The starting design is a nanobody modelled against a LysR family transcriptional regulator from Pseudomonadota, possibly just one domain of that protein. All three of its CDR loops meet the target, at a site made mostly of helix with an adjoining loop and strands.

Target: MLDLRRLRYFVALADELHFGRAAQRLHVAQPPLTRQIGLLEAELEFPLFQRTSRTVQLTTAGRRFLPFARAIVDDCVRAEDYARKLARGTAGS

Starting nanobody: QVQLQESGGGLVQAGGSLRLSCAASGTTLRYAISGWYRQAPGKEREFVATIISSGATEYADSVKGRFTISRDNAKNTVYLQMNSLKPEDTAVYYCAVERYSRRLGPGFYEYWGQGTQVTVSS

Predicted starting complex, target first:
Amino acid sequence: MLDLRRLRYFVALADELHFGRAAQRLHVAQPPLTRQIGLLEAELEFPLFQRTSRTVQLTTAGRRFLPFARAIVDDCVRAEDYARKLARGTAGS
Amino acid sequence: QVQLQESGGGLVQAGGSLRLSCAASGTTLRYAISGWYRQAPGKEREFVATIISSGATEYADSVKGRFTISRDNAKNTVYLQMNSLKPEDTAVYYCAVERYSRRLGPGFYEYWGQGTQVTVSS
């Protein structure tokens, strides 16, 4: 099953197109970021990125997958926000 | 059956170079995480380098700028180019591959080679 941390890392890297900047944004070191991207690609059995000598770019499959990953991450945030409202505003409902 | 065969180790003088190879059979390296690890006598095995499907790489600090990992998908082989070798690089070097499998039960599976000795003399 897809892992939420890996999807969050994929979205950050897709936005930055730079491993160092994405790691910085996520407040993690670069090796853990690289590993989580590698694990996601290994599970999907296609690369999400391609690396030239100078750049990181999304593959065609990466571009097509990105909206799904982003929607899942966004939905998780919305669910957490709603759960907090239930805990505060509807305790005892 | 996944098998990993390392080669290219040996004896080299300090400052020299070696290129290790790891040929894989029974799996494709294209979608795998591939890496090199090493173990010196009396020490724990340590990470050296890794390469993922997208071609991104990571290195241990002790080897940055001196070692380069690469992959040839057509030959299903991962390489470690080791330059400016030092006596502290002396170790058995292991190839490792991690891949996902649905057939063996959904999850990640790790495979290791037998290792190749690298000895760097002063």

Numbering runs sequentially along each chain, without an antibody scheme. Every structure and outcome here is a prediction, with no measurement behind it. Each step makes one swap in the template, meaning the best design so far, and is compared with it.

## Step 1: Phe108

Q: With aspartate in place of the binder's Phe108, would the nanobody hold the target more firmly?

A: No, it is predicted to hold far less firmly. In CDR3, the phenylalanine ring rests against the target's Leu39, whereas the variant has no reliable placement. Aspartate is short and charged, and probably makes a poor partner for that oily side chain. The starting design remains the template.

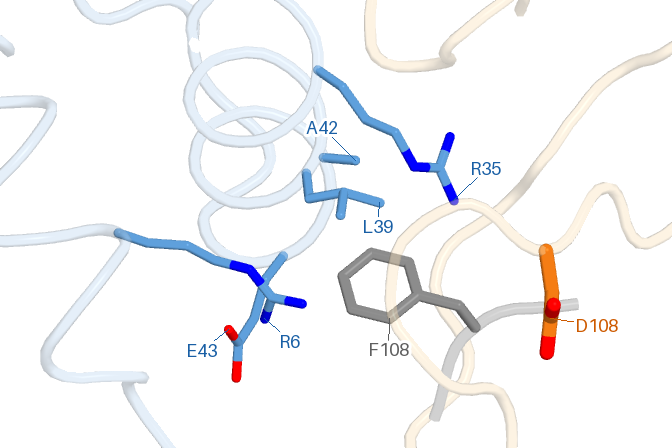
Aspartate in place of Phe108, laid onto the earlier pose near the target's Leu39, with the old side chain gray, the new one orange and target residues blue. Only one of the repeated predictions is pictured each time, with dashes for its possible hydrogen bonds; some don't hold up in repeat predictions, and the text doesn't count them.

## Step 2: Ile33

Q: Could valine in place of the binder's Ile33 boost binding?

A: No, predicted binding stays about level. Both side chains lie against the target's Gly38 and Leu39, and in the variant the binder's Glu98 also reaches Leu39. Valine keeps the branched, nonpolar character, which seems sufficient at this CDR1 position. The template keeps isoleucine.

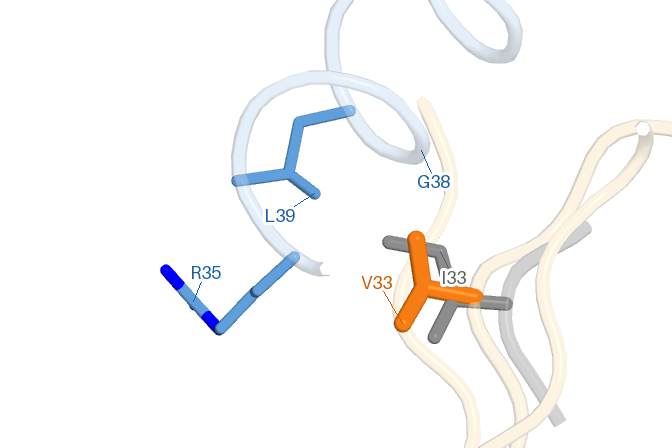
Valine in place of Ile33, with the target's Arg35, Gly38 and Leu39.

## Step 3: Ile52

Q: What is the expected affinity change with valine in place of the binder's Ile52?

A: A large decrease. From CDR2, isoleucine fits against the target's helix at Thr34, Ile37 and Gly38, while the valine variant cannot be placed with confidence. Glycine has no side chain and leaves a hollow on a helix, which isoleucine's extra carbon may help fill. The swap is dropped.

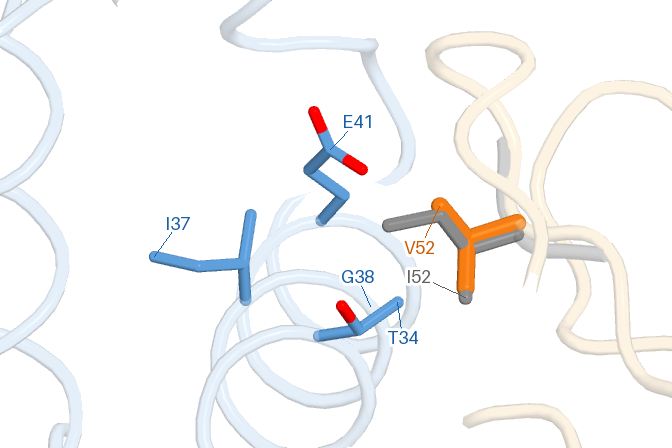
Valine in place of Ile52, with the target's Thr34, Ile37 and Gly38.

## Step 4: Glu98

Q: Would aspartate in place of the binder's Glu98 give a firmer hold?

A: No, the modelled hold is far weaker. This CDR3 glutamate forms a salt bridge with the target's Arg35, and no dependable pose emerges with aspartate. The charge is the same but the side chain is one carbon shorter, so it may fall short of the arginine. Glutamate stays.

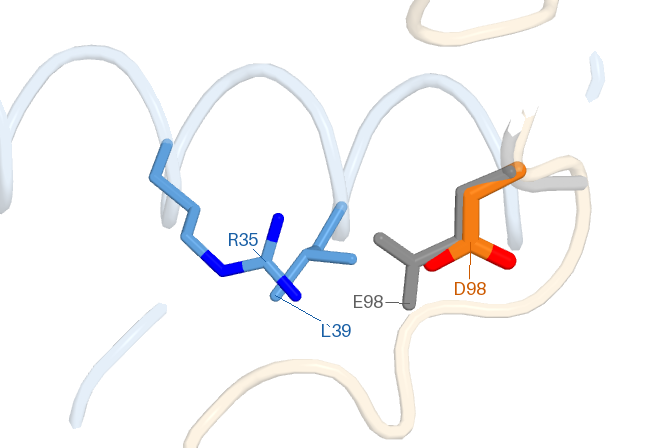
Aspartate in place of Glu98, laid onto the earlier pose beside the target's Arg35 and Leu39.

## Step 5: Thr57

Q: Could valine in place of the binder's Thr57 strengthen binding?

A: No, computed binding is about the same. This CDR2 residue only grazes the target's Arg51, before and after. Trading a hydroxyl for a methyl preserves the shape, and apparently matters little at the edge of the interface. The template keeps threonine.

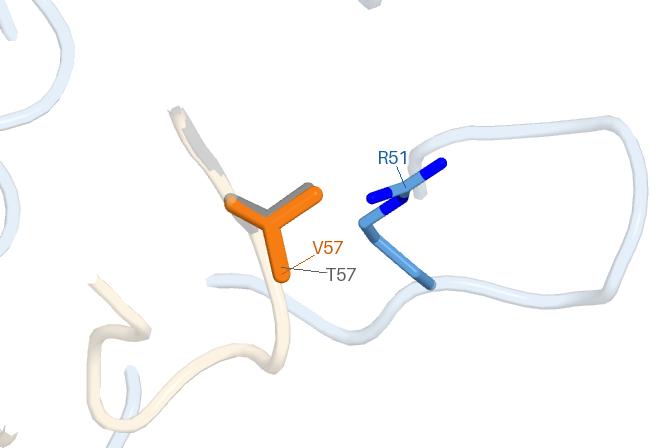
Valine in place of Thr57, with the target's Arg51.

## Step 6: Glu98

Q: How is affinity expected to change with glutamine in place of the binder's Glu98?

A: It is expected to fall sharply, and the swap is discarded. Glutamine matches glutamate's length but is neutral, so it cannot form the salt bridge to the target's Arg35, and the pose becomes uncertain. Together with aspartate, this suggests that the position needs both charge and reach.

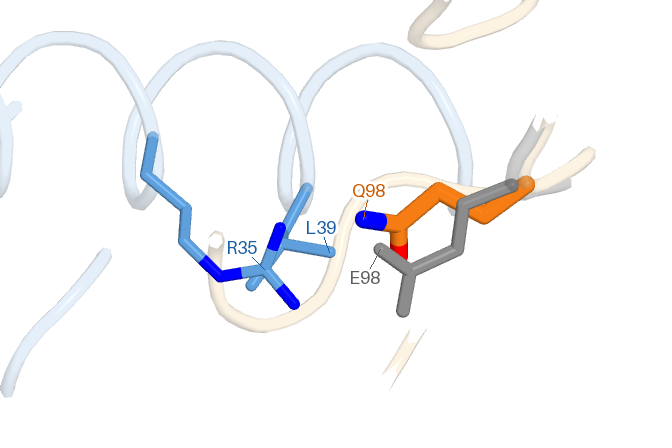
Glutamine in place of Glu98, laid onto the earlier pose beside the target's Arg35 and Leu39.

## Step 7: Phe108

Q: With leucine in place of the binder's Phe108, would the grip be firmer?

A: No, the predicted grip is much weaker. Leucine is nonpolar, like the ring that covers the target's Leu39, yet the variant finds no convincing pose. Since aspartate also fares badly, the ring's size and flat face probably matter as well as its oiliness. Phenylalanine stays.

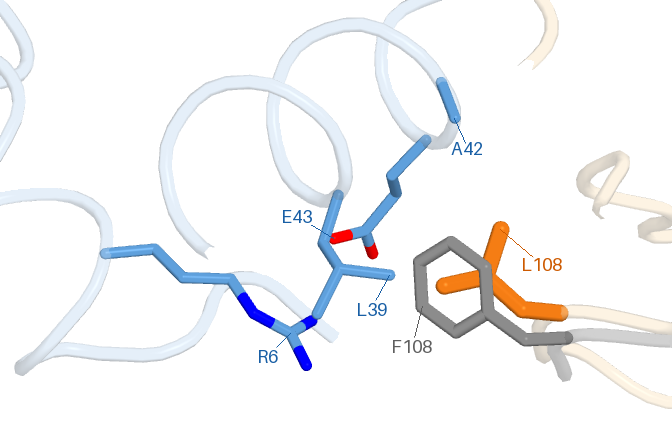
Leucine in place of Phe108, with the target's Arg6, Leu39, Ala42 and Glu43.

## Step 8: Ser54

Q: Could lysine in place of the binder's Ser54 boost binding?

A: No, it likely reduces binding greatly, by prediction. This CDR2 serine nestles against the target's Phe49, and its backbone hydrogen-bonds to Glu41 and to the backbone of Arg51. Lysine could in principle pair with Glu41, but the variant has no trustworthy pose, perhaps because a long side chain cannot fit so close in. The template is unchanged.

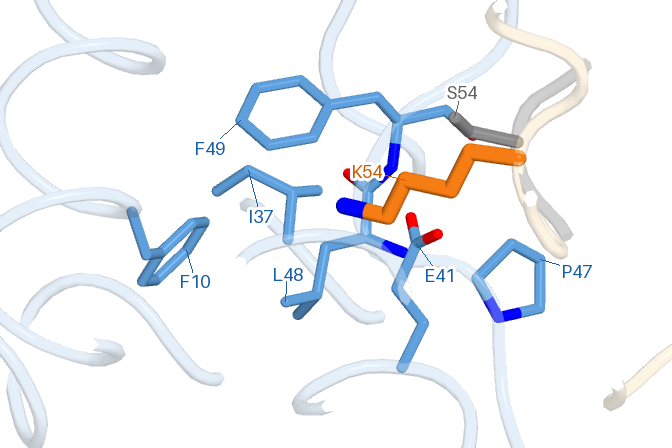
Lysine in place of Ser54, laid onto the earlier pose near the target's Glu41, Leu48 and Phe49.

## Step 9: Ser54

Q: What affinity change is expected with threonine in place of the binder's Ser54?

A: A large decrease. Threonine keeps the hydroxyl and adds only a methyl, yet serine's snug arrangement against the target's Glu41, Phe49 and Arg51 gives way to an unreliable model. Even a branch next to the backbone may be too much here. Serine stays.

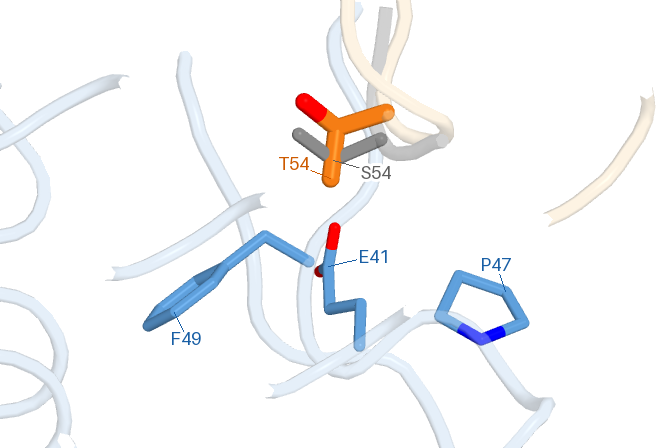
Threonine in place of Ser54, with the target's Glu41, Pro47 and Phe49.

## Step 10: Ser54

Q: Would arginine in place of the binder's Ser54 hold the target more firmly?

A: No, far less firmly, the prediction says. Arginine offers the target's Glu41 a positive partner, but no credible pose results. All three replacements are larger than serine, so crowding of its backbone hydrogen bonds is a plausible common cause. The swap is dropped.

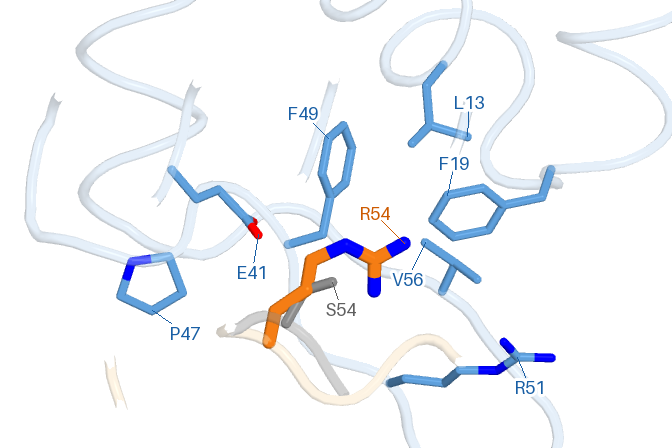
Arginine in place of Ser54, laid onto the earlier pose near the target's Phe19, Glu41, Phe49 and Arg51.

## Step 11: Ile52

Q: Could asparagine in place of the binder's Ile52 improve binding?

A: No, predicted binding drops steeply. A polar amide replaces the hydrocarbon that meets the target's Thr34, Ile37 and Gly38, and the nanobody's position becomes doubtful. Alongside valine, this points to a need for a nonpolar side chain of sufficient size. Isoleucine stays.

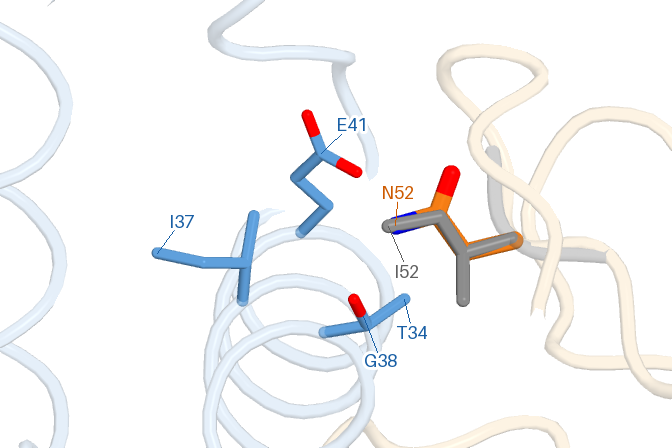
Asparagine in place of Ile52, laid onto the earlier pose beside the target's Thr34, Ile37 and Gly38.

## Step 12: Tyr31

Q: What is the expected affinity change with arginine in place of the binder's Tyr31?

A: A large decrease. This CDR1 tyrosine lies along the target's loop of Glu45, Phe46 and Pro47, and with arginine no pose is convincing. Aromatic rings pack well on proline and phenylalanine, a fit that a flexible, charged chain may not reproduce. The template keeps tyrosine.

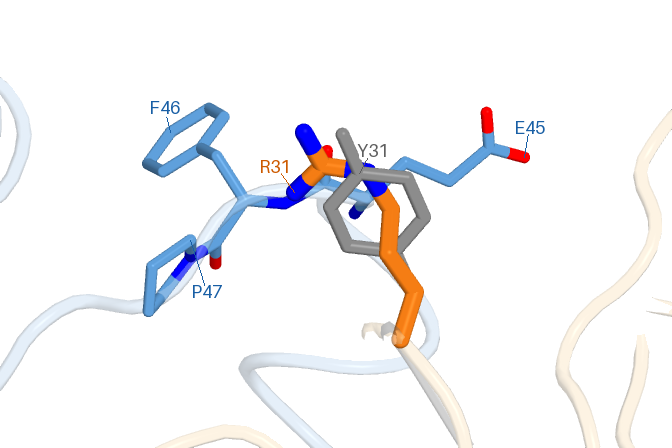
Arginine in place of Tyr31, laid onto the earlier pose beside the target's Glu45, Phe46 and Pro47.

## Step 13: Ser53

Q: With alanine in place of the binder's Ser53, would the hold be firmer?

A: Yes, it is predicted to be firmer. Both residues sit in CDR2 against the target's Glu41, so the contacts do not explain the gain. Serine's hydroxyl makes no hydrogen bond to the target, and removing it may spare the cost of burying a polar group. The Ala53 design becomes the template.

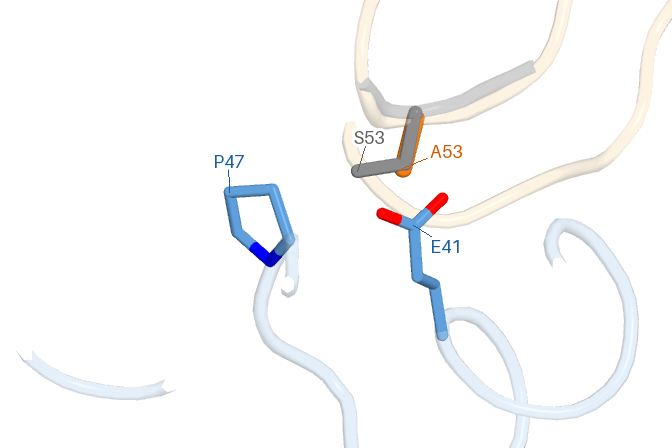
Alanine in place of Ser53, with the target's Glu41 and Pro47.

## Step 14: Gly55

Q: Could tyrosine in place of the binder's Gly55 boost binding?

A: No, computed binding is far weaker. The glycine just brushes the target's Arg51, and the tyrosine variant settles into no reliable pose. The ring may lack room, or the CDR2 turn may need backbone angles that glycine adopts most easily. Glycine stays.

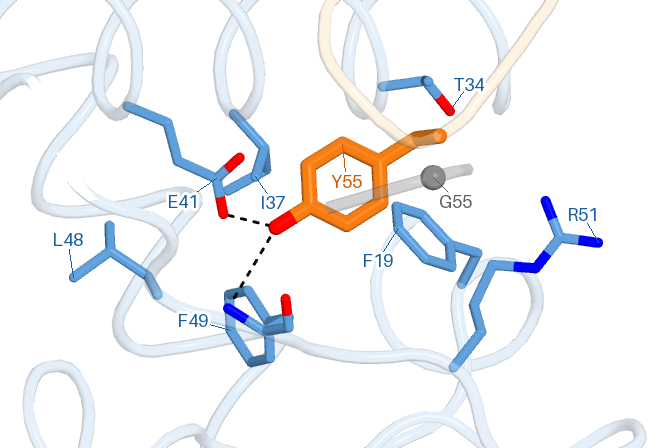
Tyrosine in place of Gly55, with the target's Phe19, Ile37, Phe49 and Arg51.

## Step 15: Glu58

Q: What happens to expected affinity with phenylalanine in place of the binder's Glu58?

A: It decreases greatly. This CDR2 glutamate hydrogen-bonds to the target's Gln30 and Thr34 and also leans on Pro31. Phenylalanine cannot make those bonds, which probably contributes to the variant's uncertain placement, though its bulk may count too. The swap is discarded.

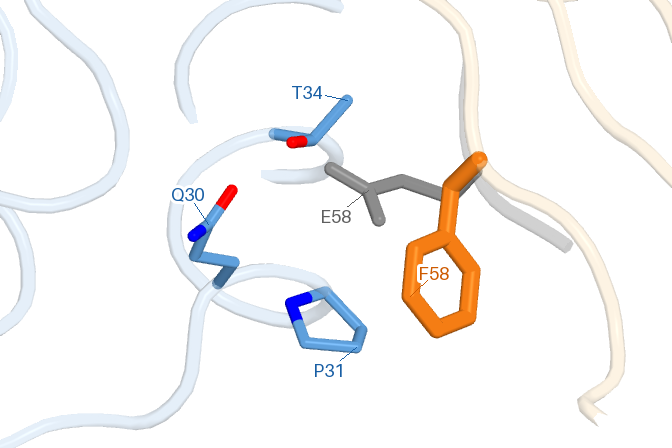
Phenylalanine in place of Glu58, with the target's Gln30, Pro31 and Thr34.

## Step 16: Ala56

Q: Would isoleucine in place of the binder's Ala56 give a firmer hold?

A: Yes, the modelled hold is firmer. Alanine touches the target's Phe19, while isoleucine keeps that contact and extends to Arg51. Nearby, the binder's Ser54 gains hydrogen bonds to the target's Glu41 and the backbone of Phe49. The larger nonpolar group seems to fill available space and seat CDR2 better. The template now carries Ala53 and Ile56.

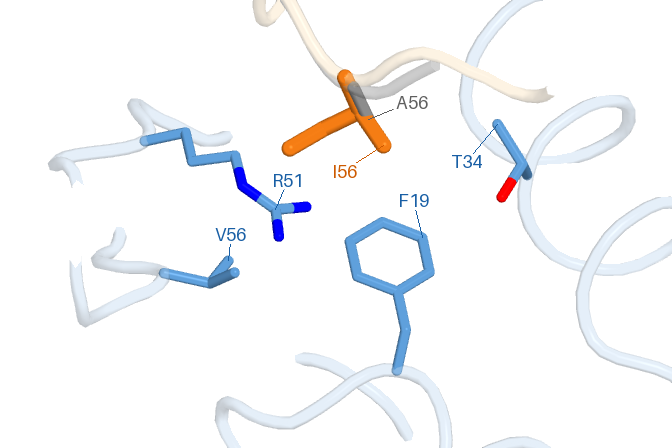
Isoleucine in place of Ala56, with the target's Phe19, Thr34, Arg51 and Val56.

## Step 17: Tyr31

Q: On this template, could arginine in place of the binder's Tyr31 boost binding?

A: No, predicted binding is again much weaker. This time the contacts can be read: arginine forms a salt bridge with the target's Glu45 but loses Phe46 and Pro47, while the binder's Phe108 picks up Glu43. An exposed charge pair apparently cannot repay the lost ring packing. Tyrosine stays.

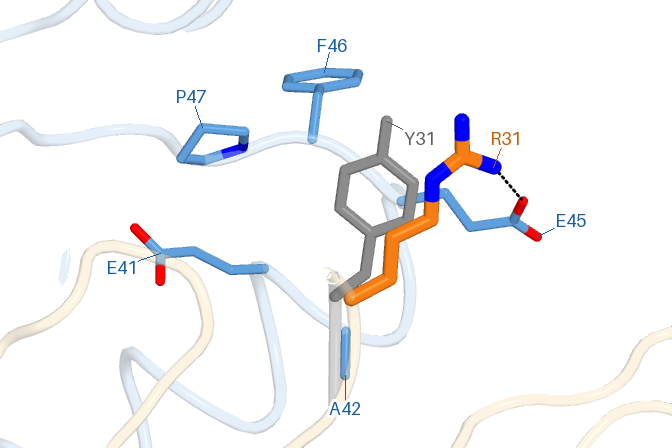
Arginine in place of Tyr31, with the target's Glu45, Phe46 and Pro47.

## Step 18: Ile52

Q: What affinity change is expected on this template with asparagine in place of the binder's Ile52?

A: A large decrease, as before. Asparagine still touches the target's Gly38 but gives up Thr34 and Ile37, and a new contact between the binder's Glu98 and the target's Leu39 does not compensate. This supports the idea that isoleucine's nonpolar bulk fills the helix surface. The template is unchanged.

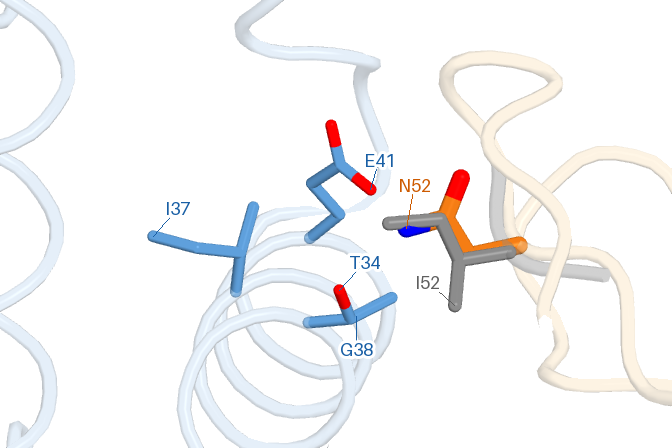
Asparagine in place of Ile52, with the target's Thr34, Ile37 and Gly38.

## Step 19: Ser54

Q: With lysine in place of the binder's Ser54, would this template hold more firmly?

A: No, it is predicted to hold far less firmly. Serine's hydroxyl now bonds to the target's Glu41 and the backbone of Phe49, and lysine again leaves no dependable pose. It removes that hydroxyl and probably overfills the space as well. Serine stays.

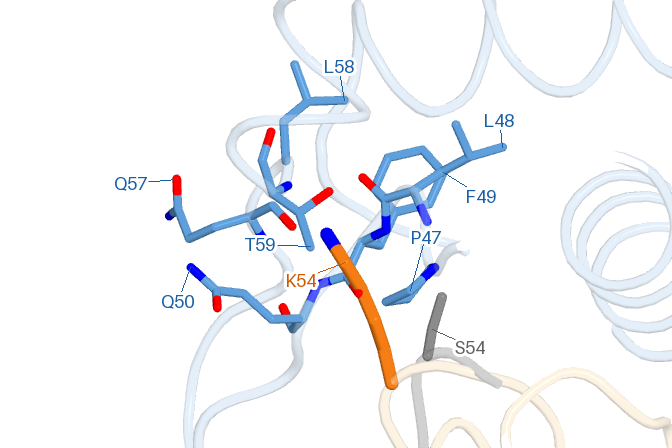
Lysine in place of Ser54, laid onto the earlier pose near the target's Pro47, Leu48, Phe49 and Gln50.

## What this target wants

The best design comes from step 16, with alanine in place of Ser53 and isoleucine in place of Ala56. Its predicted binding is far better than that of the start, and its interface is modelled with confidence.

Final nanobody: QVQLQESGGGLVQAGGSLRLSCAASGTTLRYAISGWYRQAPGKEREFVATIIASGITEYADSVKGRFTISRDNAKNTVYLQMNSLKPEDTAVYYCAVERYSRRLGPGFYEYWGQGTQVTVSS

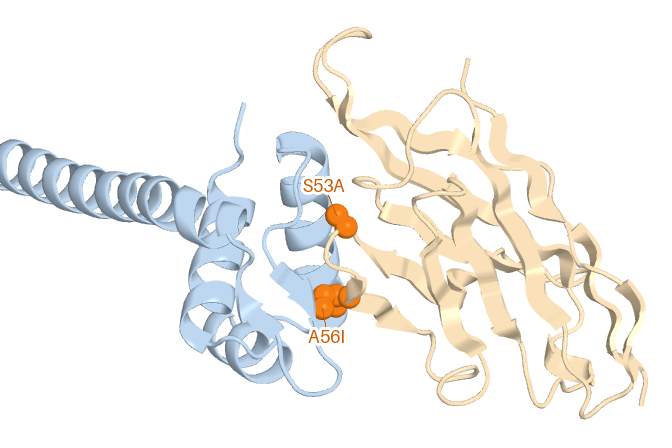
The whole final complex, with the target pale blue, the binder pale orange and the side chains that differ from the start as orange spheres.

The predictions favor a closely fitted CDR2. On the binder, that means Ile52 against the target's Thr34, Ile37 and Gly38, Ala53 against Glu41 and Pro47, and the larger Ile56 against Phe19 and Arg51. Between these, they favor a small, hydrogen-bonding Ser54 and a glycine at 55.

Around that loop, the models favor aromatic rings at the binder's Tyr31, over the target's Glu45 to Pro47, and Phe108, against Arg6 and Leu39. They also favor the binder's glutamates: Glu58 for hydrogen bonds to the target's Gln30 and Thr34, and Glu98 for the charge and reach to meet Arg35. Valine is tolerated at binder positions 33 and 57, while the binder's Tyr100, against the target's Glu43, remains untested.

The predictions argue against adding bulk at binder positions 54 and 55, shrinking 52 or making it polar, shortening or neutralizing 98, putting a ring at 58, and giving up the rings at 31 and 108, even when the trade buys a salt bridge.